# Design review of an antibody Fv against a HEPN domain protein

The binder covers a largely helical surface of a HEPN domain-containing protein from Thermoprotei, together with a short loop and the tail at the end of the target sequence. All structures and effects described here come from computation, and none was measured experimentally.

Target: MGYEAWIKKALRYRDYAREDLINNRYDSAAFFAQQSVEFLLKGVLIKLTGSRPLTHSLSELLALLAKVLGVSVPEEAMRCAEALESHYIQARYPDARLNEYRKWEGEEAVKCMEALWEYVRQVAGGVA

Starting Fv: VH: QVQLVQSGAEVKKPGASVKVSCKAFGYTFTTYHIHWVRQAPGQGLEWVGWINPKTGVTNYAQKFQGRVTMTRDTSISTAYMELSRLRSDDTAVYYCARWDDTKPGPLYFDYWGQGTMVTVSS VL: DIQMTQSPSSVSASVGDRVTIACRASQSVENYLNWYQQRPGKAPQLLIYAASNLHSGVPSRFSGSGSGTDFTLTINSLQPEDFATYYCQQIFFDPFTFGGGTKLEIK

Predicted structure:
Amino acid sequence: MGYEAWIKKALRYRDYAREDLINNRYDSAAFFAQQSVEFLLKGVLIKLTGSRPLTHSLSELLALLAKVLGVSVPEEAMRCAEALESHYIQARYPDARLNEYRKWEGEEAVKCMEALWEYVRQVAGGVA
Amino acid sequence: QVQLVQSGAEVKKPGASVKVSCKAFGYTFTTYHIHWVRQAPGQGLEWVGWINPKTGVTNYAQKFQGRVTMTRDTSISTAYMELSRLRSDDTAVYYCARWDDTKPGPLYFDYWGQGTMVTVSS
Amino acid sequence: DIQMTQSPSSVSASVGDRVTIACRASQSVENYLNWYQQRPGKAPQLLIYAASNLHSGVPSRFSGSGSGTDFTLTINSLQPEDFATYYCQQIFFDPFTFGGGTKLEIK
């Protein structure tokens, strides 16, 4: 019941990130890429453990999921989690950075979002 | 050679429980999820859930939540599915199947057990 | 739950025929769709994964296509061993639901 709402929002935010990248809204694409993964990880962890994690850190959420499932986090997946988690602040608040988001930053954020979605689906047996 | 071998057929009365086993051969048991799928006579396939054999974490389809318990014994490379409060519409062949959770890639059941017929009759 | 609808429920065909089986999802499952073959009295076996990819050892006369909600399994030049029941399965979101099956019978 509760985890489904997190997964539904994660899916919606993934669609937003993809659309925003296509429409050259790189800050919004990066923001929704980060939000999509955070909500995915929380939804999966709620389903598997019964508890909502309190952290906002994608790398901590990913490490927790890997611990629950008895797997190790691939280096690329951890790198992506670390790269994405800054966008929670940087892309959300107008005064968080001086420079506009560039195309490559939006592209990298969406690429990392897609890689993390693929990893979670593989290890969590399709909860998401 | 990878193989999943299941326990034999069972006949049960309504209200009883059944525990089906699935013994794994030819691979490292703890590196793959074990899923359970059932098939009522003359009917299609229905997914029940999975167990992670390394940690014991489970994920059940909502329909079975509260009646199914999946466990494993890693010392004998065996997964179990127990279904309680049986009723006649639980009559089915129950399959175990292997799922790779160790790396990114294709998502499917690559090896299946031979099936265990569970008959629930009054 | 994501409902999977297969059609037809059964088909009679001859060796050498071309057969097409359809599968429709109640919502998009992207390419997270598998096809299985089940011979009478046997466990299912994987044919196609991710909508269009042949599993190792599956003959090239089998092919899969589609994405989103509409999917097709095609069998070209049917062989005697192809007479079985075929199931699609979505693995996009739990519960992993199967289609109702398509029984392929010899004419």

Binder residues carry H: for the heavy chain or L: for the light chain, and target residues have no prefix. Numbering is sequential along each chain.

In the starting model, CDR-H2 lies across Lys47, Leu48 and Val68 to Gly70, while CDR-H3 meets Arg121 and Gln122. CDR-L1 forms salt bridges with Arg14 and Arg18, and CDR-L3 reaches from Leu11 to the tail, Gly125 to Ala128. Each design is compared with the working design, the best so far, which at first is the starting Fv.

1. Serine in place of L:Phe96 gives a large predicted loss. This CDR-L3 ring rests on Gly125 and Gly126, and without it the Fv cannot be placed reliably. Glycines leave their backbone exposed to a broad, flat partner, and serine is probably too small to cover it.

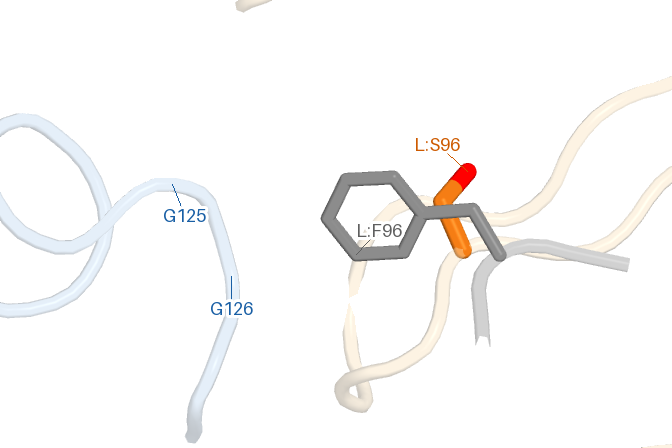
Serine (orange) in place of L:Phe96 (gray), overlaid on the earlier pose, with target residues Gly125 and Gly126 in blue. Only one of the repeated predictions is pictured each time, with dashes for its possible hydrogen bonds; the description keeps to bonds found in a majority of the models.

2. With serine in place of H:Pro106, the design ranks far worse. The proline, in CDR-H3, has no lasting contact with the target, and the variant has no dependable binding geometry. The contacts do not explain the loss, though an effect on loop shape is possible.

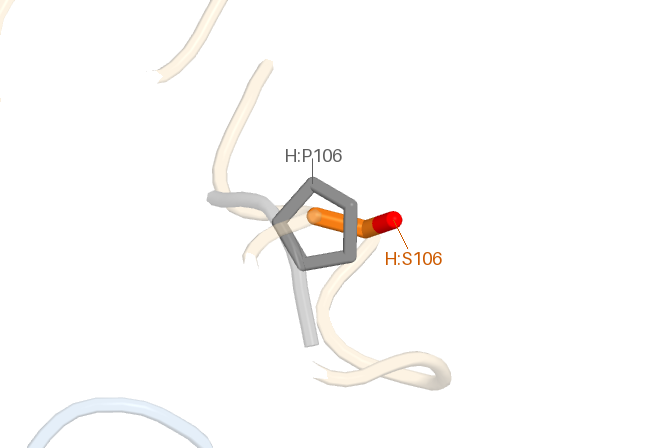
Serine in place of H:Pro106 on the earlier pose, with no target residue near enough to draw.

3. Leucine in place of H:Trp50 and tyrosine in place of L:Phe92 make a much poorer predicted binder. The CDR-H2 tryptophan lies against Leu48, Ala124 and Gly125 and hydrogen-bonds to the Gly125 backbone, while the CDR-L3 phenylalanine contacts Leu11 and Arg121. The new complex is uncertain. Leucine's side chain cannot supply that hydrogen bond, but either substitution could be responsible.

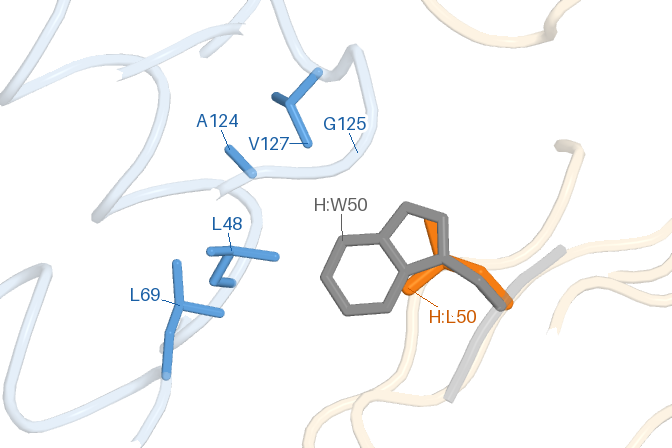
Leucine in place of H:Trp50 on the earlier pose, with Leu48, Leu69, Ala124, Gly125 and Val127.

4. Aspartate in place of H:Pro104 sharply reduces predicted binding. The CDR-H3 proline only grazes Glu118 and Gln122, and the variant finds no convincing position. Repulsion from Glu118 or a loss of loop rigidity could account for this.

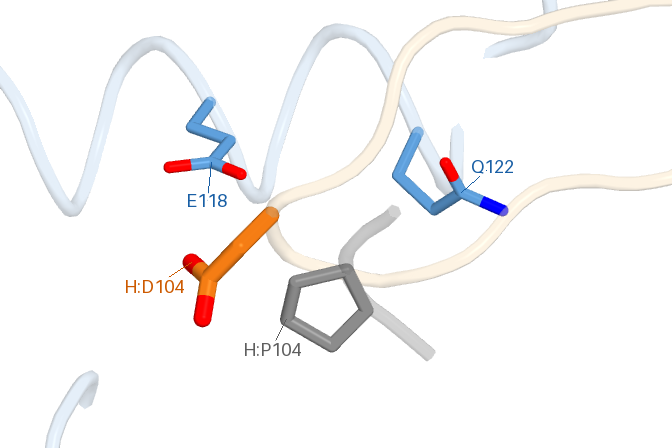
Aspartate in place of H:Pro104 on the earlier pose, beside Glu118 and Gln122.

5. With glutamine in place of H:Lys54 and methionine in place of H:Asn59, the modelled interface deteriorates severely. These CDR-H2 residues originally hydrogen-bond to the Gly70 backbone and to Lys47, respectively. The variant's model is too uncertain to show new contacts, and the effects of the substitutions cannot be separated.

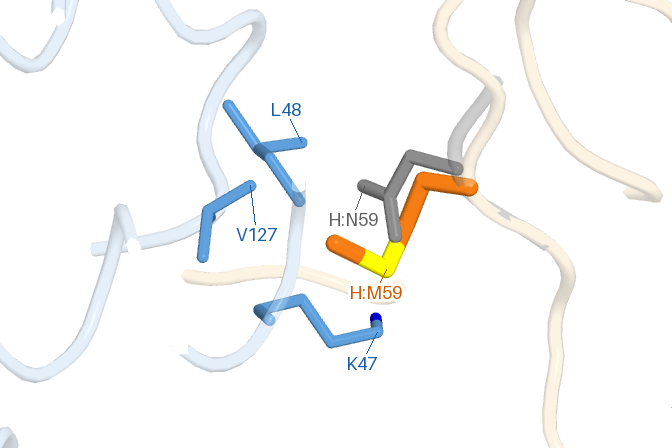
Methionine in place of H:Asn59 on the earlier pose, with Lys47, Leu48 and Val127.

6. Arginine in place of L:Phe92 ranks far worse. The phenylalanine ring sits against Leu11 and Arg121, and its backbone hydrogen-bonds to Arg121. No reliable complex emerges with arginine, plausibly because a positive charge suits neither the nonpolar leucine nor the nearby Arg14 and Arg121.

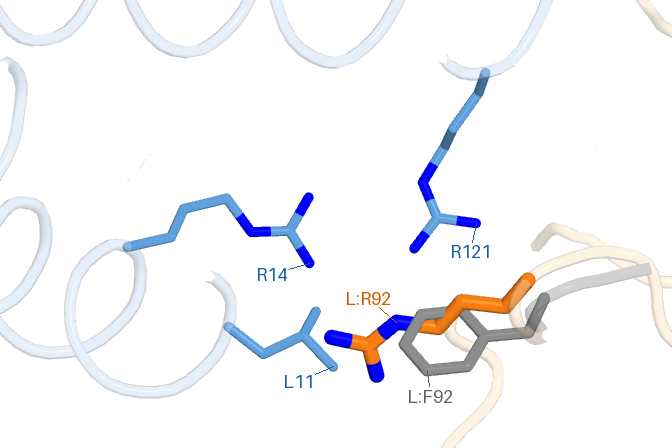
Arginine in place of L:Phe92 on the earlier pose, among Leu11, Arg14 and Arg121.

7. Leucine in place of H:Val57, together with tyrosine in place of L:Phe96, brings a large predicted loss. The CDR-H2 valine fits against Leu48 and Val68, and the phenylalanine covers the tail glycines. The variant's placement is unresolved. Both substitutions add a little bulk, suggesting that at least one site has little room to spare.

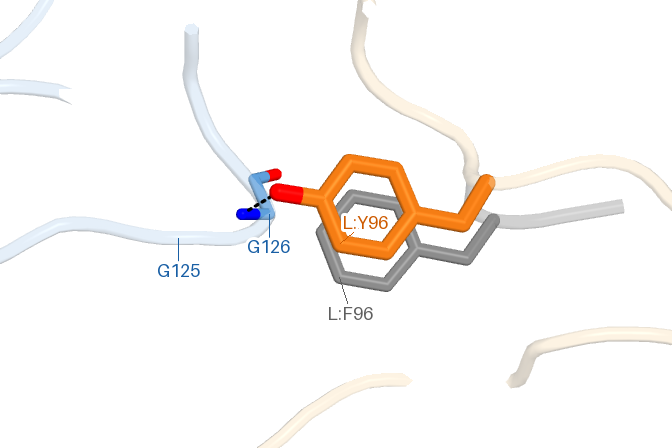
Tyrosine in place of L:Phe96, beside Gly125 and Gly126.

8. With proline in place of H:Asp101, the modelled interface improves greatly. The CDR-H3 aspartate only brushes Gln122 and Val123, whereas proline settles against Val123. Its nonpolar ring probably suits the valine better and may also steady the loop. H:Trp99 gains contact with Gly125 and H:Asn59 packs against Lys47, although H:Asn52 loses its packing with Leu69 and L:Asp94 its backbone hydrogen bond to Gly126. This becomes the working design.

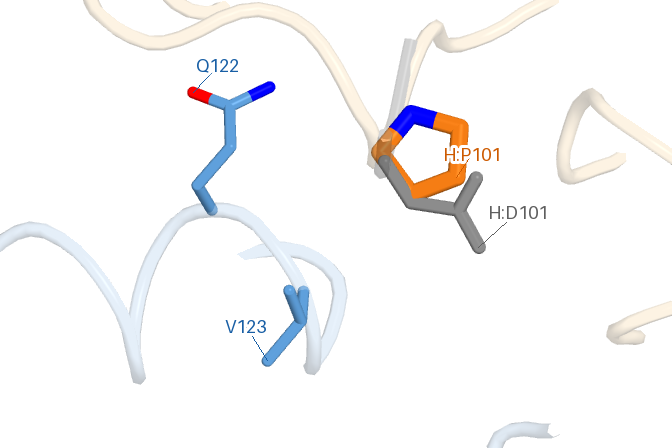
Proline in place of H:Asp101, with Gln122 and Val123.

9. Arginine in place of H:Asn59 yields a far poorer predicted binder. In the working design, the asparagine hydrogen-bonds to Lys47 and lies against both Lys47 and Leu48. The arginine variant cannot be positioned with confidence, and a long, positive side chain beside Lys47 is a likely cause.

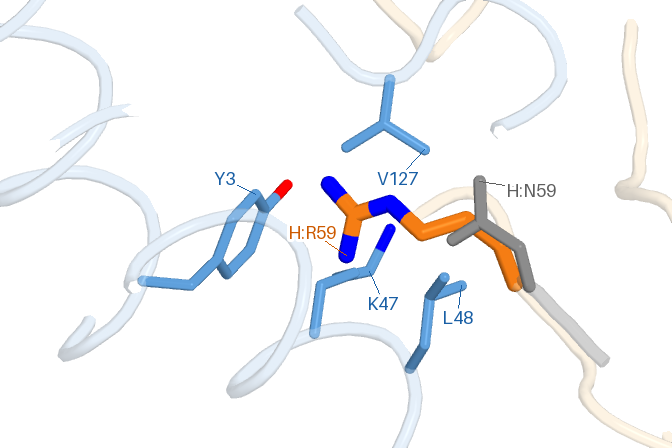
Arginine in place of H:Asn59 on the earlier pose, with Tyr3, Lys47, Leu48 and Val127.

10. Phenylalanine in place of H:Asn59 leaves predicted binding essentially unchanged. The ring gives up the hydrogen bond to Lys47 and nestles among Tyr3, Lys47 and Val127. The L:Ile91 backbone gains a hydrogen bond to Arg121, but packing is lost between H:Thr55 and Val68, L:Phe92 and Arg121, and L:Phe96 and Gly125. These changes appear to cancel, and asparagine stays.

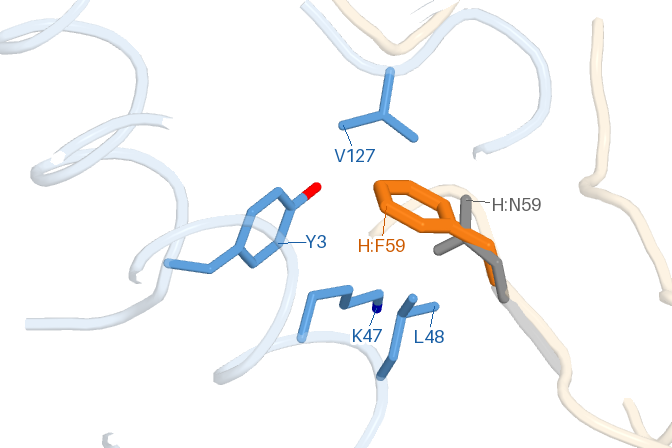
Phenylalanine in place of H:Asn59, with Tyr3, Lys47, Leu48 and Val127.

11. The design with threonine in place of H:His35 ranks worse. The CDR-H1 histidine just reaches Gly125, while threonine has no consistent target contact. H:Leu107 gains contact with Gly125 and L:Asp94 recovers its backbone bond to Gly126, but H:Trp50 stops packing against Ala124, as does H:Asn59 against Lys47 and Leu48. Histidine may therefore help position its CDR-H2 neighbours.

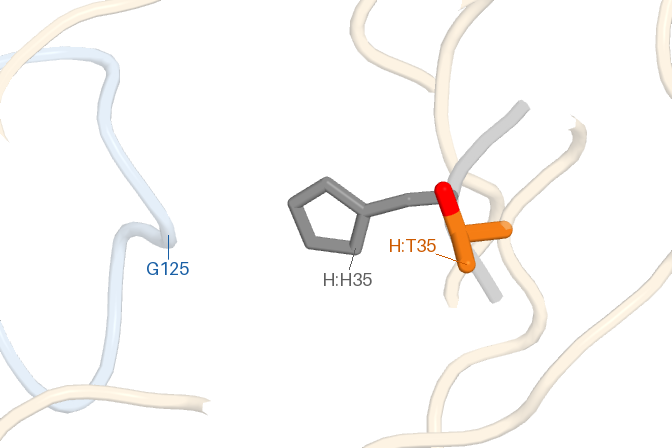
Threonine in place of H:His35, near Gly125.

12. Arginine in place of H:Asn52 and leucine in place of L:Phe93 give a predicted gain. In CDR-H2, arginine keeps the hydrogen bond to the Leu69 backbone, packs against that residue and bonds to the Gly70 backbone, which H:Lys54 ceases to do. In CDR-L3, leucine exchanges Ile7 for Leu11 while retaining Ala128. H:His33 also gains a hydrogen bond to the Val123 backbone. Neither substitution can take sole credit, and both enter the working design.

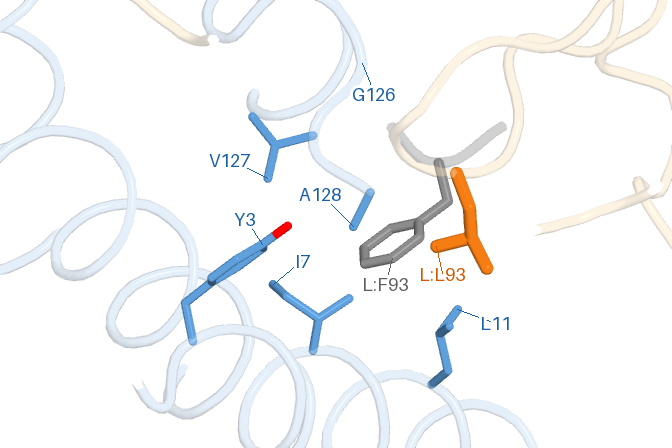
Leucine in place of L:Phe93, with Tyr3, Ile7, Leu11 and Gly126 to Ala128.

13. With threonine in place of H:Lys54 and tryptophan in place of L:Glu30, predicted binding is greatly reduced. The lysine rests on Gly70, and the CDR-L1 glutamate forms salt bridges with Arg14 and Arg18. The variant has no trustworthy arrangement on the target. Losing the charge pairing is a plausible cause, though the threonine may also contribute.

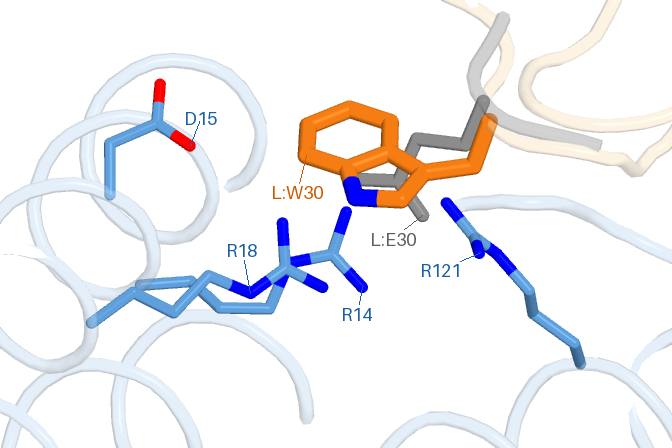
Tryptophan in place of L:Glu30 on the earlier pose, with Arg14, Asp15, Arg18 and Arg121.

14. Phenylalanine in place of H:Arg52 makes a much poorer predicted binder. The ring contacts Leu69 and Val71 but cannot keep arginine's hydrogen bonds to the Leu69 and Gly70 backbone. H:Lys54 regains its bond to Gly70, yet H:Thr55 loses its bond and packing with Val68, and H:Trp50 its packing with Leu69. This exposed backbone seems to need a hydrogen-bond donor at H:52.

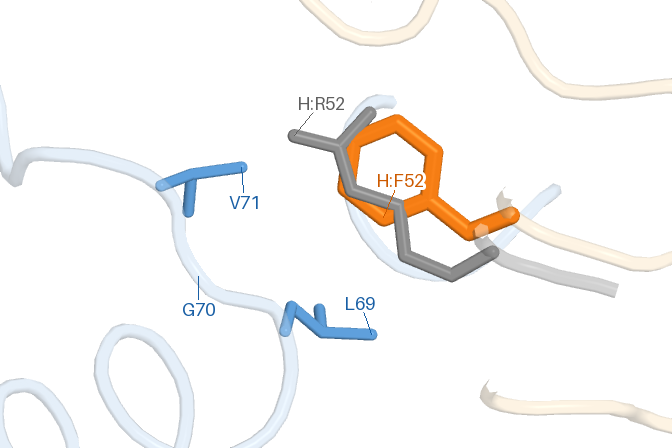
Phenylalanine in place of H:Arg52, beside Leu69, Gly70 and Val71.

15. With alanine in place of H:Pro106, the design ranks better. Proline makes no persistent contact, whereas the backbones of both alanine and neighbouring H:Gly105 hydrogen-bond to Gln122. Removing the ring frees a backbone NH and may let the loop adjust. Serine also frees that NH yet gives a large predicted loss in design 2, so the side chain or the intervening substitutions presumably matter too. Alanine is carried forward.

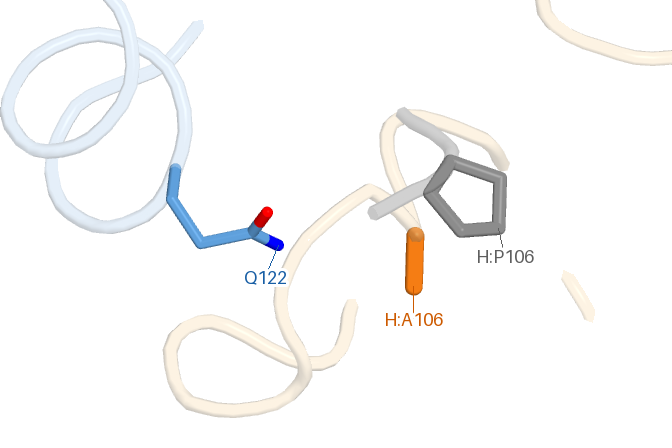
Alanine in place of H:Pro106, beside Gln122.

Design 15 is the best overall, ranking far better than the start, with a confidently predicted interface. It carries proline in place of H:Asp101, arginine in place of H:Asn52, leucine in place of L:Phe93 and alanine in place of H:Pro106.

Final Fv: VH: QVQLVQSGAEVKKPGASVKVSCKAFGYTFTTYHIHWVRQAPGQGLEWVGWIRPKTGVTNYAQKFQGRVTMTRDTSISTAYMELSRLRSDDTAVYYCARWDPTKPGALYFDYWGQGTMVTVSS VL: DIQMTQSPSSVSASVGDRVTIACRASQSVENYLNWYQQRPGKAPQLLIYAASNLHSGVPSRFSGSGSGTDFTLTINSLQPEDFATYYCQQIFLDPFTFGGGTKLEIK

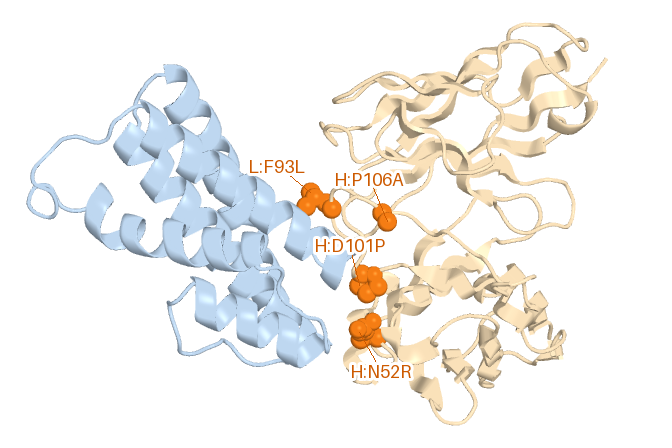
The final complex, with the target pale blue, the binder pale orange and side chains that differ from the start as orange spheres.

Against this target, the predictions favor aromatic cover for the tail and the adjoining helices: phenylalanine at L:96 over Gly125 and Gly126, and at L:92 against Leu11 and Arg121. The models also support tryptophan at H:50, valine at H:57, leucine at L:93 and glutamate at L:30 facing Arg14 and Arg18, although these positions are varied only in paired substitutions.

They favor a hydrogen-bond donor such as arginine at H:52 for the Leu69 and Gly70 backbone. In CDR-H3, they favor proline at H:101 against Val123, proline retained at H:104 and, in that setting, alanine at H:106, with the loop backbone engaging Gln122. H:59 accepts asparagine or phenylalanine.

The predictions argue against arginine at H:59 or L:92 beside the target's positive residues, aspartate at H:104 near Glu118, serine at L:96 and phenylalanine at H:52. Sparse contact does not make a position free to change, as the predicted losses with threonine at H:35 and serine at H:106 show.